# Antibody Fv design against an HTH gntR-type domain-containing protein

The target was the HTH gntR-type domain-containing protein from Phytohabitans rumicis.

Target sequence: MITLGCRTEAPETPMPIPMGYREIAADLRTRIEGGEYKRGEPLPTYRELAALYSVGITTMQRAIRELMFEGLVVGRQGKHLYVTEDAAP

Starting Fv: VH: EVQLVESGGGLVQPGGSLRLSCAASGFTVSNDVMTWVRQAPGKGLEWVSYILTRGDRTYYADSVKGRFTISRDNSKNTLYLQMNSLRAEDTAVYYCARYVRRDDAIVMGVWGQGTLVTVSS VL: DIQMTQSPSSLSASVGDRVTITCQASQDIGIFLNWYQQKPGKAPKLLIYDASNLYTGVPSRFSGSGSGTDFTFTISSLQPEDIATYYCQQDLESPLTFGQGTKVEIK

Computed backbone of the complex, before any changes:
């Protein structure tokens, strides 16, 4: 059965492919390195970032954890996220 | 196969210095978060320090900050902990541990056997 | 700093018993809670990561659950080789912190 609008060589409306946590980490790394988020400045909250990337909070936490282990992001008491300063904390 | 072997522990006087080594095999230390965790005799586990994947970023427990320095030498595939101004409360078995990628997580999955440091007059 | 509090400090149980250990974080740590087993004279061994996931080679009788501040570790049927001290640990932020440990013994 061929349904109009569902049978093309390419999708008529591309379904967004959900980003995995590593792709989110890569995108956010690029934004930090590009200056969208400045050194020492706060990042959006986990909830806000999860909404931006259209993912669940756990996926976002994993992405941020990747950046924390790279030293680009640091958490402070109270669960706020910051872009790291040029000096080690 | 994948192994971490600590060495350099021993008996040292208060105020003394000691450098611990953690030799890695089966992987390259330069790409992973590497960690020191210690355990005083009869006590629980205490995180000491880790070194992150990108360059020189290091973090320390308050109890050792300013006295201990974590570093790695990629040419020798070895993690170090330089311990200065040692105190009796630094007496412990010191473990090195490696964060490894597992499914969707990065976890402290590989541990060495530990090396004993005794700080006593 | 995030404090981790385990309960109980020790317990004794019979082979085959269900054993439950709890861990409470002083603030919300999401799912970033790990469980380790340490046998006398040995290095710690990771059992559970990110609250509920079994690490490689860990028997299925071990499980974990929880998120936020309250976490539970369970051994569904205690075996003689499970005599050990168990630690919870958060790695959301430095300083990384462990619970004080729970010693598990066989009656």
């Amino acid at each position: 059965m061929i349904t109009l609008g569902c049978r093309t060589e390419a999708p008529e409306t591309p379904m967004p492919i959900p980003m995995g946590y590593r792709e989110i980490a890569a995108d956010l790394r690029t934004r930090i390195e590009g200056g969208e988020y400045k050194r020492g400045e706060p990042l959006p909250t986990y909830r806000e970032l999860a909404a931006l990337y259209s993912v669940g909070i756990t996926t976002m936490q994993r992405a941020i954890r990747e950046l924390m282990f790279e030293g680009l992001v640091v958490g402070r008491q109270g669960k706020h996220l910051y872009v790291t300063e040029d000096a080690a904390p | 196969e994948v192994q971490l072997v600590e060495s350099g522990g021993g008996l040292v006087q208060p105020g003394g210095s000691l450098r611990l080594s953690c030799a890695a095999s089966g992987f390259t230390v330069s790409n992973d978060v590497m960690t020191w965790v210690r355990q005083a005799p009869g006590k629980g586990l205490e995180w000491v320090s880790y070194i992150l994947t990108r360059g020189d970023r290091t973090y320390y427990a308050d109890s050792v900050k300013g006295r201990f320095t974590i570093s790695r030498d990629n040419s020798k595939n070895t993690l170090y902990l330089q311990m200065n101004s040692l105190r009796a409360e630094d007496t412990a078995v010191y473990y090195c541990a490696r964060y490894v990628r597992r499914d969707d997580a990065i976890v402290m999955g590989v541990w060495g056997q530990g090396t004993l440091v005794t700080v006593s007059s | 700093d995030i404090q981790m509090t385990q309960s109980p400090s020790s317990l004794s149980a019979s082979v085959g018993d269900r054993v439950t250990i709890t861990c409470q974080a002083s603030q919300d740590i999401g799912i970033f809670l790990n469980w380790y087993q340490q046998k006398p004279g040995k290095a710690p061994k990771l059992l559970i990561y990110d609250a509920s996931n079994l690490y490689t080679g860990v028997p299925s009788r071990f499980s974990g659950s929880g998120s936020g501040t309250d976490f539970t570790f369970t051994i569904s049927s205690l075996q003689p080789e499970d005599i050990a001290t168990y630690y919870c640990q958060q790695d959301l932020e430095s300083p990384l912190t462990f619970g004080q440990g729970t010693k598990v013994e066989i009656k």

All structures and binding outcomes here were computed, not measured.

## The Gly71 loop and nearby helices

In silico, the first variant, H:p.Arg57Lys with L:p.Leu96Tyr, raised affinity for the target. (H: and L: mark the sequentially numbered heavy and light chains; target residues have no prefix.) In CDR-H2, H:Lys57 kept arginine's hydrogen bond to the Gly71 backbone and traded one to Thr84 for contact with Asp86. In CDR-L3, H:Phe69-facing heavy-chain residues were joined by the larger L:Tyr96, which just reached that ring, while H:Thr53 lost its hydrogen bonds to Phe69. Both mutations were kept in the best design so far, from which each new variant was made.

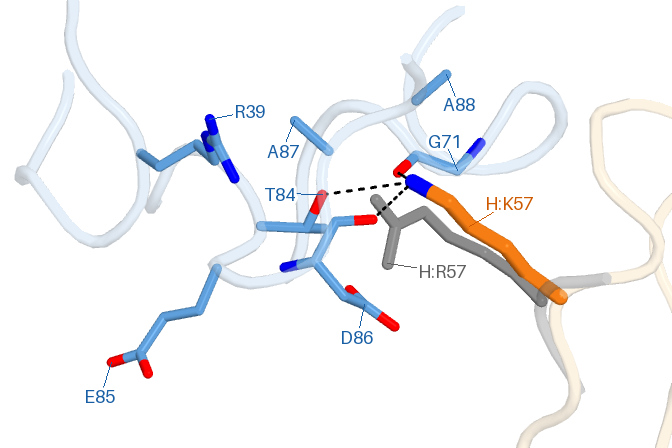
H:p.Arg57Lys near Gly71, Thr84 and Asp86, with the old side chain gray, the new one orange and target residues blue. Only one of the repeated predictions is pictured each time, with dashes for its possible hydrogen bonds; a bond that most other predictions lack is treated as absent in the text.

Combining H:p.Lys57Thr, H:p.Ile106Val, L:p.Leu92Asp and L:p.Tyr96Lys made for a far worse predicted binder, with no reliable placement on the target. Shortening the side chains at Gly71 and Phe69 may have cost packing, and the new charges may have suited their surroundings poorly.

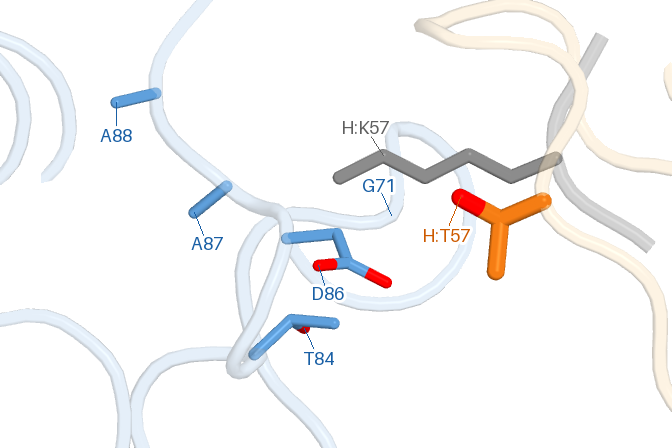
H:p.Lys57Thr near Gly71, Thr84 and Asp86.

In our computational screen, H:p.Asp104Trp was predicted to weaken binding. This CDR-H3 residue still lay against Tyr21 and Arg62, but lost its hydrogen bond to the former and its backbone hydrogen bond to the latter. Bulk apparently could not replace a compact polar fit.

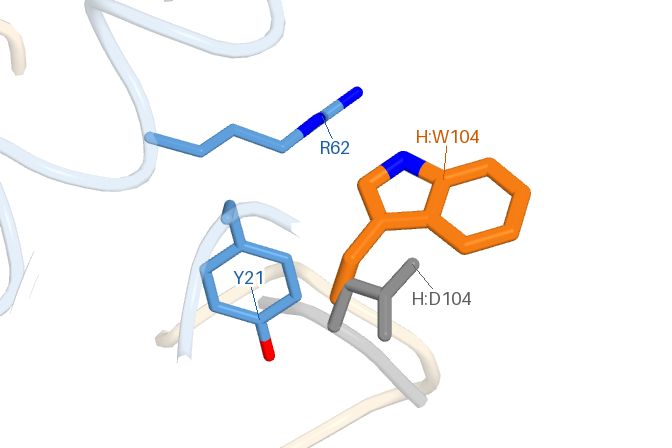
H:p.Asp104Trp beside Tyr21 and Arg62.

## The helical face around Arg65, Glu66 and Phe69

Modelled affinity fell sharply with H:p.Tyr99Phe and H:p.Arg101Phe, and no dependable complex emerged. In CDR-H3, H:Tyr99 had rested on Phe69, while H:Arg101 had hydrogen-bonded to Tyr21 and formed a salt bridge with Glu66. Phenylalanine can preserve ring packing but neither polar interaction, making the arginine the likelier loss.

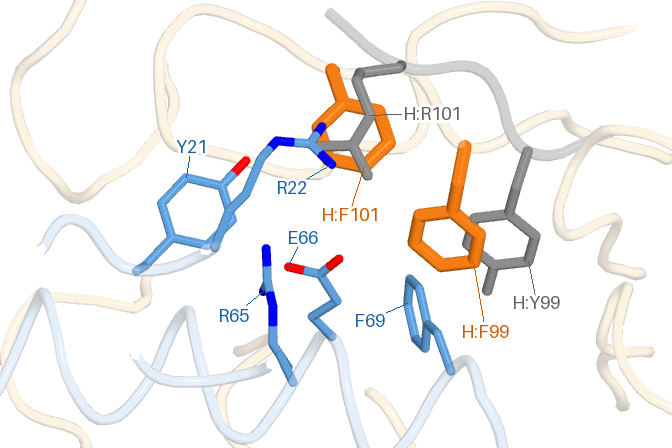
H:p.Arg101Phe and H:p.Tyr99Phe with Tyr21, Glu66 and Phe69.

Together, H:p.Arg54Lys, H:p.Tyr99Phe, L:p.Asp91Thr and L:p.Glu93Gln made for an essentially unchanged binder in the model. In CDR-L3, L:Thr91 kept a backbone hydrogen bond to Arg65 but gave up the salt bridge, and L:Gln93 gained a hydrogen bond to the Gly78 backbone. H:Lys54 met Glu70, while H:Phe99 lost steady contact with Phe69. Gains and losses may have cancelled, and the variant was set aside.

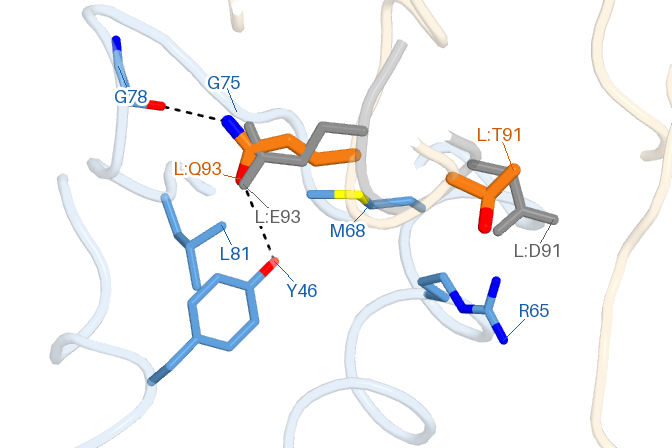
L:p.Glu93Gln and L:p.Asp91Thr with Tyr46, Arg65, Met68 and Gly78.

The set H:p.Asn31Lys, H:p.Arg54Lys, H:p.Lys57Arg and L:p.Tyr96Leu was predicted to weaken binding. H:Lys54 and H:Arg57 formed salt bridges with Glu70 and Asp86 respectively, and H:Lys31 stayed out of steady contact. However, L:Leu96 fell short of Phe69, and H:Asp104 lost its bond to Tyr21. Undoing the first variant plausibly cost more than the new bridges returned.

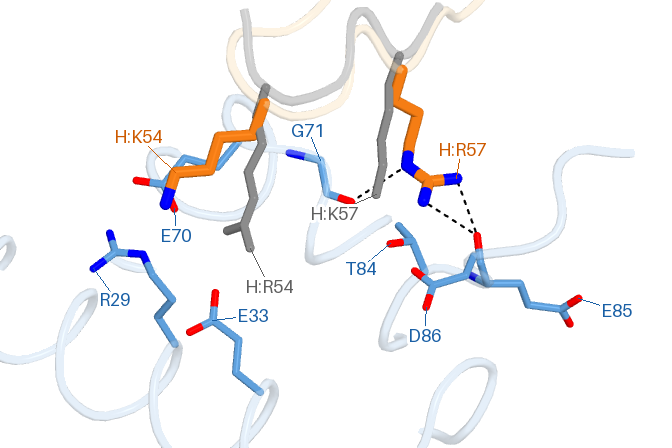
H:p.Lys57Arg and H:p.Arg54Lys with Arg29, Glu70, Gly71 and Asp86.

In silico, H:p.Val33Leu with H:p.Tyr99Trp hardly altered affinity, and neither was kept. Both positions, in CDR-H1 and CDR-H3, touched Phe69 before and after, while H:Tyr50 lost its contact there. Larger side chains may simply have redistributed the packing around that ring.

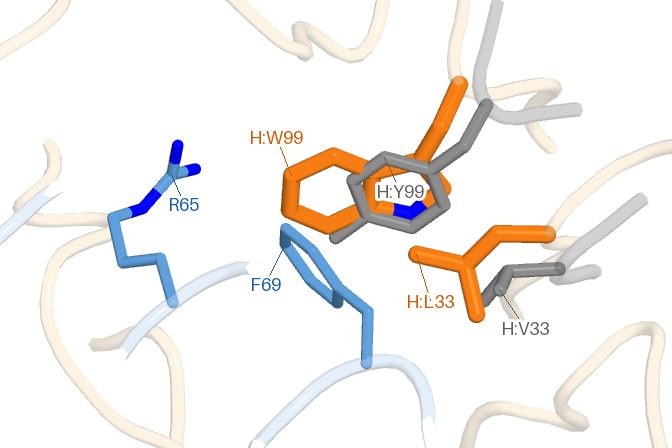
H:p.Tyr99Trp and H:p.Val33Leu beside Arg65 and Phe69.

Pairing H:p.Arg101Tyr with L:p.Phe32Gln made for a much worse predicted binder, whose position on the target was uncertain. Tyrosine could not supply the charge that had paired with Glu66. In CDR-L1, glutamine lacked the broad ring that had covered Gln61, Arg62 and Arg65. Either loss could have been responsible.

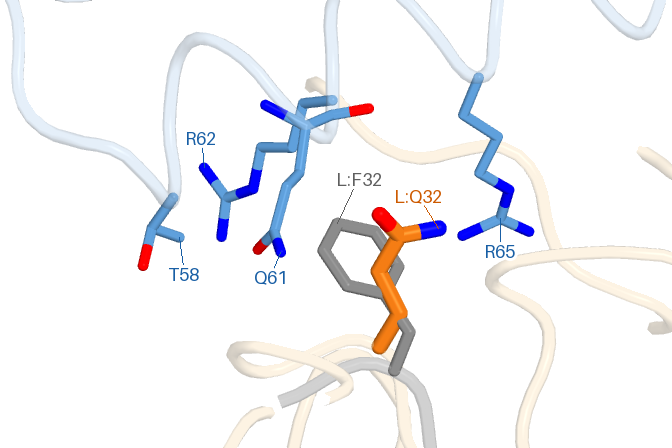
L:p.Phe32Gln with Thr58, Gln61, Arg62 and Arg65.

Our screen predicted that H:p.Arg54Trp with H:p.Arg101His would greatly weaken binding, and gave no trustworthy complex. Removing the positive charges near Arg29 and Arg22 might have eased repulsion, but histidine is short and mostly neutral, so it was probably a poor partner for Glu66. The bulky tryptophan in CDR-H2 may also have contributed.

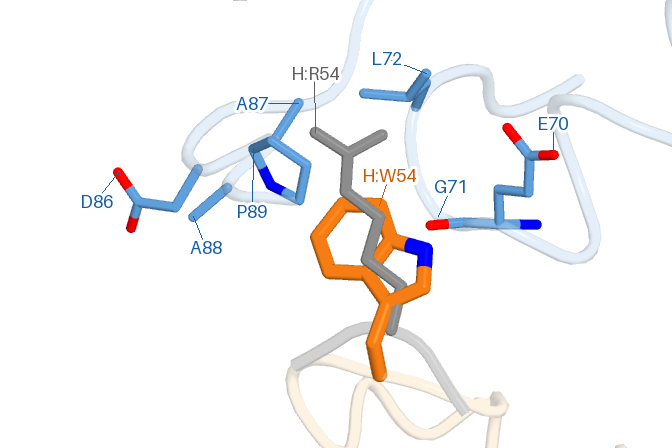
H:p.Arg54Trp near Glu70, Gly71 and Leu72.

## CDR-L3 and CDR-H2 at the target's loops

In silico, L:p.Glu93Gln alone raised affinity, and it joined the best design so far. Glutamine stayed against Met68 and exchanged glutamate's hydrogen bond to Tyr46 for one to the Gly78 backbone, while L:Leu92 gained contact with Tyr46. An amide can donate a hydrogen bond to a backbone carbonyl, which a carboxylate cannot, and this may explain the preference.

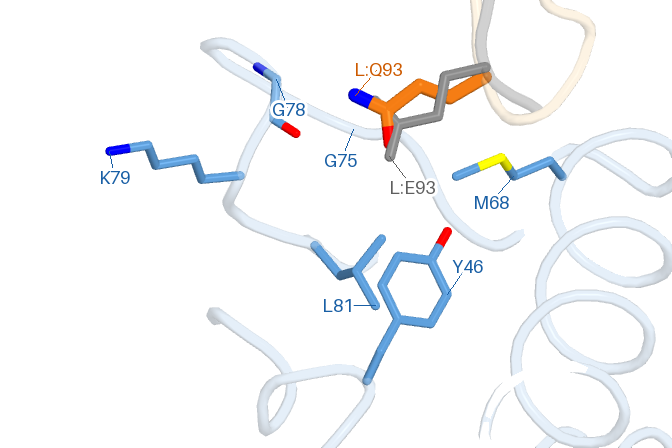
L:p.Glu93Gln with Tyr46, Met68 and Gly78.

Against the target, H:p.Tyr50Gly with H:p.Lys57Arg made for a far worse modelled binder. Arginine still hydrogen-bonded to the backbones of Gly71 and Asp86, but glycine removed a CDR-H2 ring that had leaned on Phe69. A cavity or a looser backbone was a plausible cause, though neither mutation was tested alone.

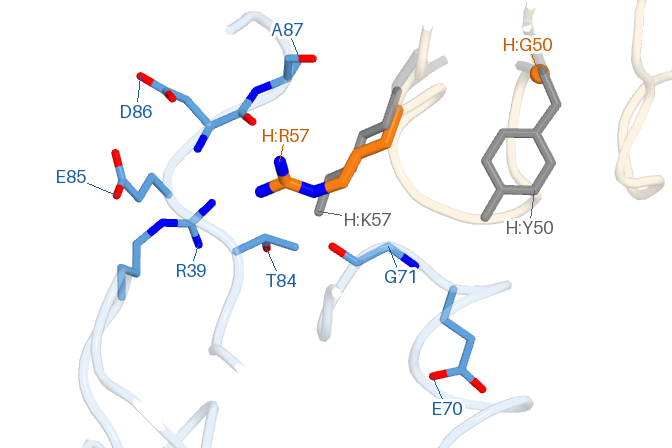
H:p.Lys57Arg and H:p.Tyr50Gly with Glu70, Gly71 and Asp86.

The combination of H:p.Arg54Tyr, H:p.Tyr59Thr, H:p.Tyr99Phe and L:p.Phe32Leu was predicted to weaken binding severely. H:Tyr54 lost contact with Glu70, and H:Thr59 no longer grazed Gly71, Val74 and Thr84, although H:Phe99 stayed on Phe69. L:Leu32 reached Gln61 but neither Arg62 nor Arg65, suggesting that a flat ring suited those arginines better than a branched chain.

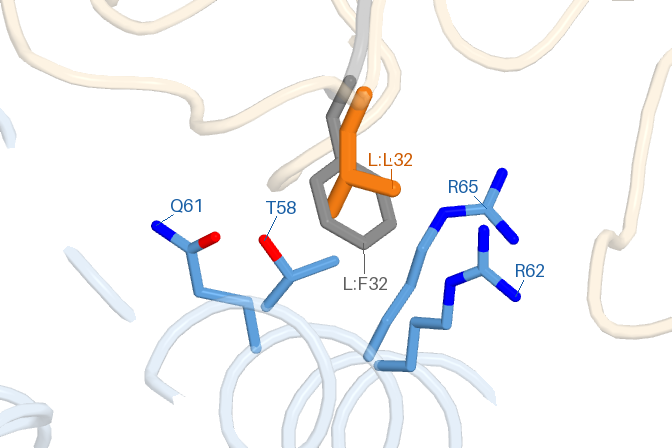
L:p.Phe32Leu with Gln61, Arg62 and Arg65.

Computed affinity dropped with H:p.Lys57Arg, L:p.Leu92Phe, L:p.Gln93Glu and L:p.Tyr96Leu. L:Phe92 touched Tyr46 and Gln61 as leucine had. L:Glu93 left Met68 and Gly78 for the Gln77 backbone, H:Arg57 lost the bond to Asp86, and L:Leu96 lost Phe69. Reversing all three retained mutations probably accounted for the decline.

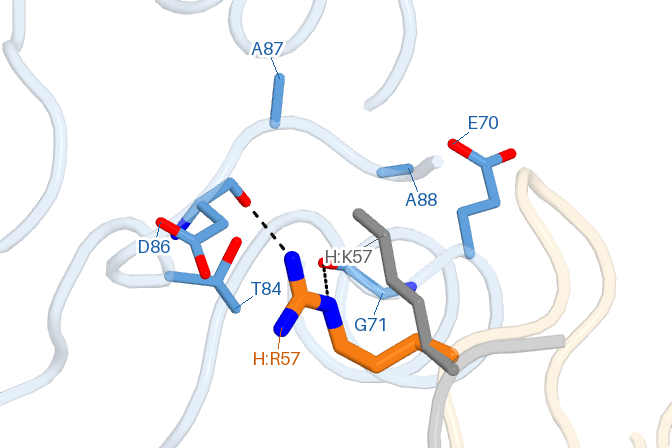
H:p.Lys57Arg near Gly71, Thr84 and Asp86.

H:p.Arg54Lys with H:p.Lys57Arg made for a worse predicted binder. H:Lys54 only brushed Glu33 and Glu70, whereas arginine had packed against Glu70. H:Arg57 kept lysine's hydrogen bonds and added contact with Asp86 and Ala87. Every variant restoring this arginine fared worse, always alongside other mutations, and its contacts did not show why.

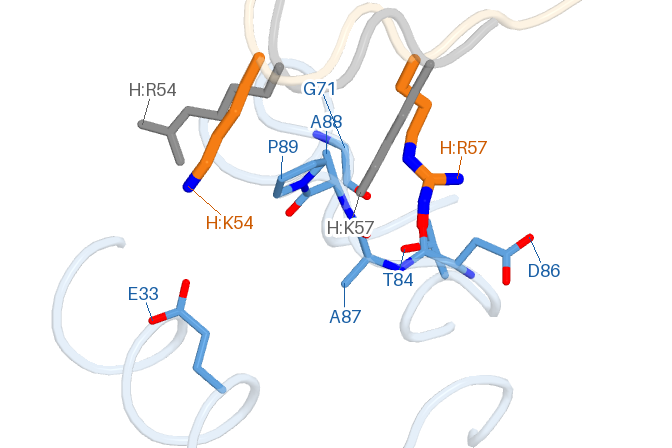
H:p.Lys57Arg and H:p.Arg54Lys with Glu33, Gly71, Asp86 and Ala87.

## From Gln61 to Phe69

In our screen, H:p.Asp32Ser, H:p.Tyr99Phe, L:p.Ile29Val and L:p.Ser94Pro were together predicted to strengthen binding, and all four were carried forward. The contacts explained little. H:Ser32 made no steady contact, H:Phe99 remained on Phe69, L:Val29 still skimmed Gln61, and L:Pro94 gained only a light touch on Met68. Proline may have stiffened CDR-L3, but no single mutation could be credited.

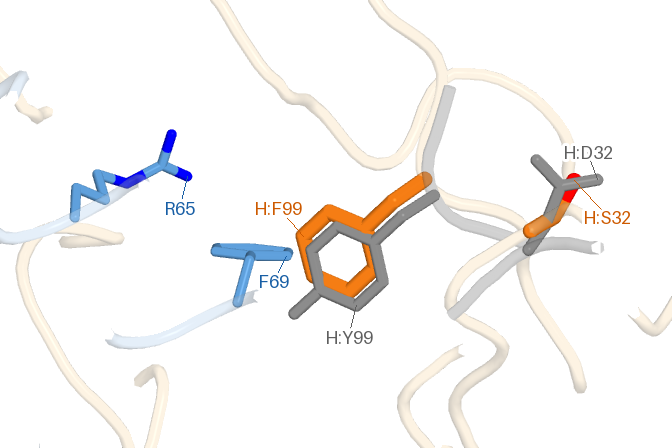
H:p.Tyr99Phe and H:p.Asp32Ser with Arg65 and Phe69.

In silico, H:p.Tyr59Leu with H:p.Asp104Asn left affinity about the same, and the pair was not retained. H:Leu59 lost tyrosine's marginal contacts, and H:Lys57 lost its salt bridge to Asp86. H:Asn104 reproduced aspartate's interactions with Tyr21 and Arg62, suggesting that size and hydrogen bonding mattered more here than charge.

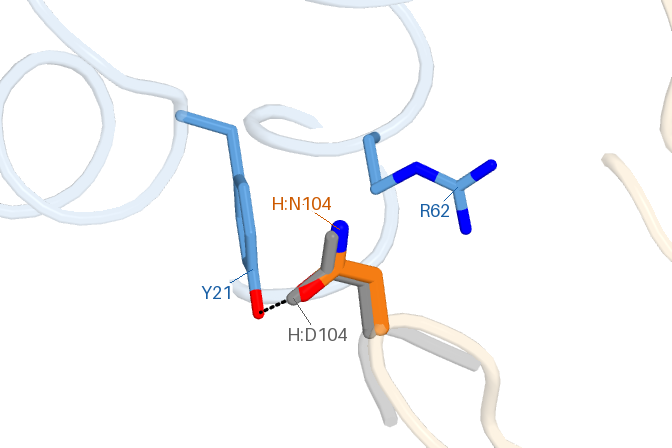
H:p.Asp104Asn beside Tyr21 and Arg62.

H:p.Tyr50Arg, H:p.Asp104Tyr, L:p.Phe32Tyr and L:p.Asp91Tyr made for a far worse predicted binder that could not be placed with confidence. Large rings replaced two small acids beside Arg62 and Arg65, the CDR-L1 ring gained a hydroxyl, and a charge replaced the tyrosine bordering Met68. Crowding and loss of the Arg65 salt bridge were plausible causes.

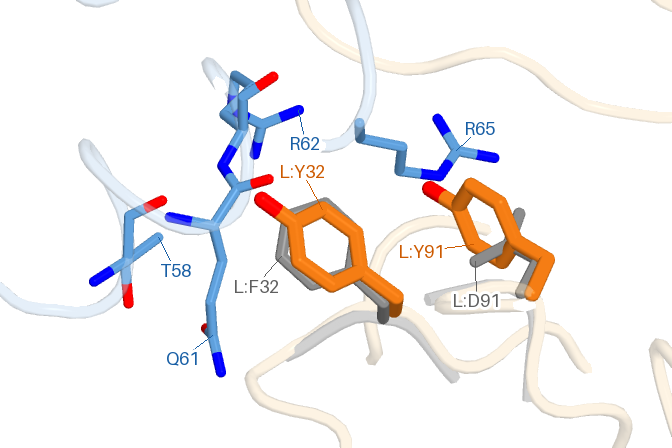
L:p.Phe32Tyr and L:p.Asp91Tyr laid onto the earlier design's pose, with Gln61, Arg62 and Arg65.

## The interface as a whole

The best design overall carried H:p.Asp32Ser, H:p.Arg57Lys, H:p.Tyr99Phe, L:p.Ile29Val, L:p.Glu93Gln, L:p.Ser94Pro and L:p.Leu96Tyr. It was predicted to bind far better than the starting Fv, with moderate confidence in the modelled interface.

Final Fv: VH: EVQLVESGGGLVQPGGSLRLSCAASGFTVSNSVMTWVRQAPGKGLEWVSYILTRGDKTYYADSVKGRFTISRDNSKNTLYLQMNSLRAEDTAVYYCARFVRRDDAIVMGVWGQGTLVTVSS VL: DIQMTQSPSSLSASVGDRVTITCQASQDVGIFLNWYQQKPGKAPKLLIYDASNLYTGVPSRFSGSGSGTDFTFTISSLQPEDIATYYCQQDLQPPYTFGQGTKVEIK

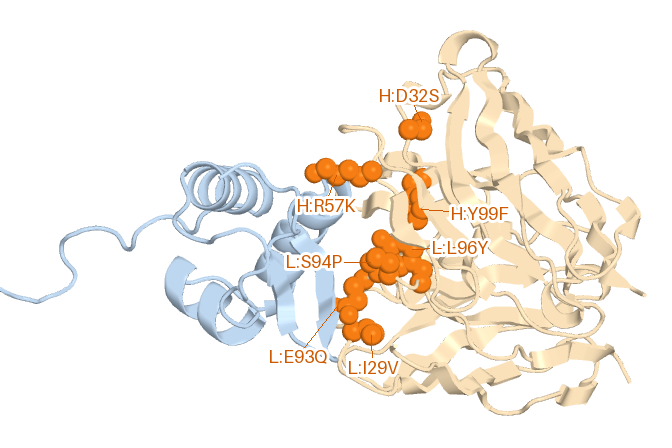
The final complex, with the target pale blue, the binder pale orange and side chains that differ from the start as orange spheres.

The predictions favored a hydrophobic enclosure for Phe69, built from H:Val33, H:Leu52, H:Phe99, H:Ile106 and L:Tyr96. Along the same helix, they favored the ring of L:Phe32 across Gln61, Arg62 and Arg65, with complementary charges nearby: H:Arg101 at Glu66, L:Asp50 at Arg62 and L:Asp91 at Arg65, though one variant tolerated L:Thr91. Tyr21 and Arg62 suited a small hydrogen-bonding residue, H:Asp104 or H:Asn104. Toward the edges, the better designs had H:Lys57 by Gly71 and Asp86, and neutral L:Gln93 by Met68.

The predictions argued against a bulky aromatic in place of H:Asp104, and showed no gain from jointly enlarging two residues around Phe69. They also favored leaving H:Arg101, L:Phe32 and H:Tyr50 alone: every variant replacing one of these fared far worse, although each carried other mutations too.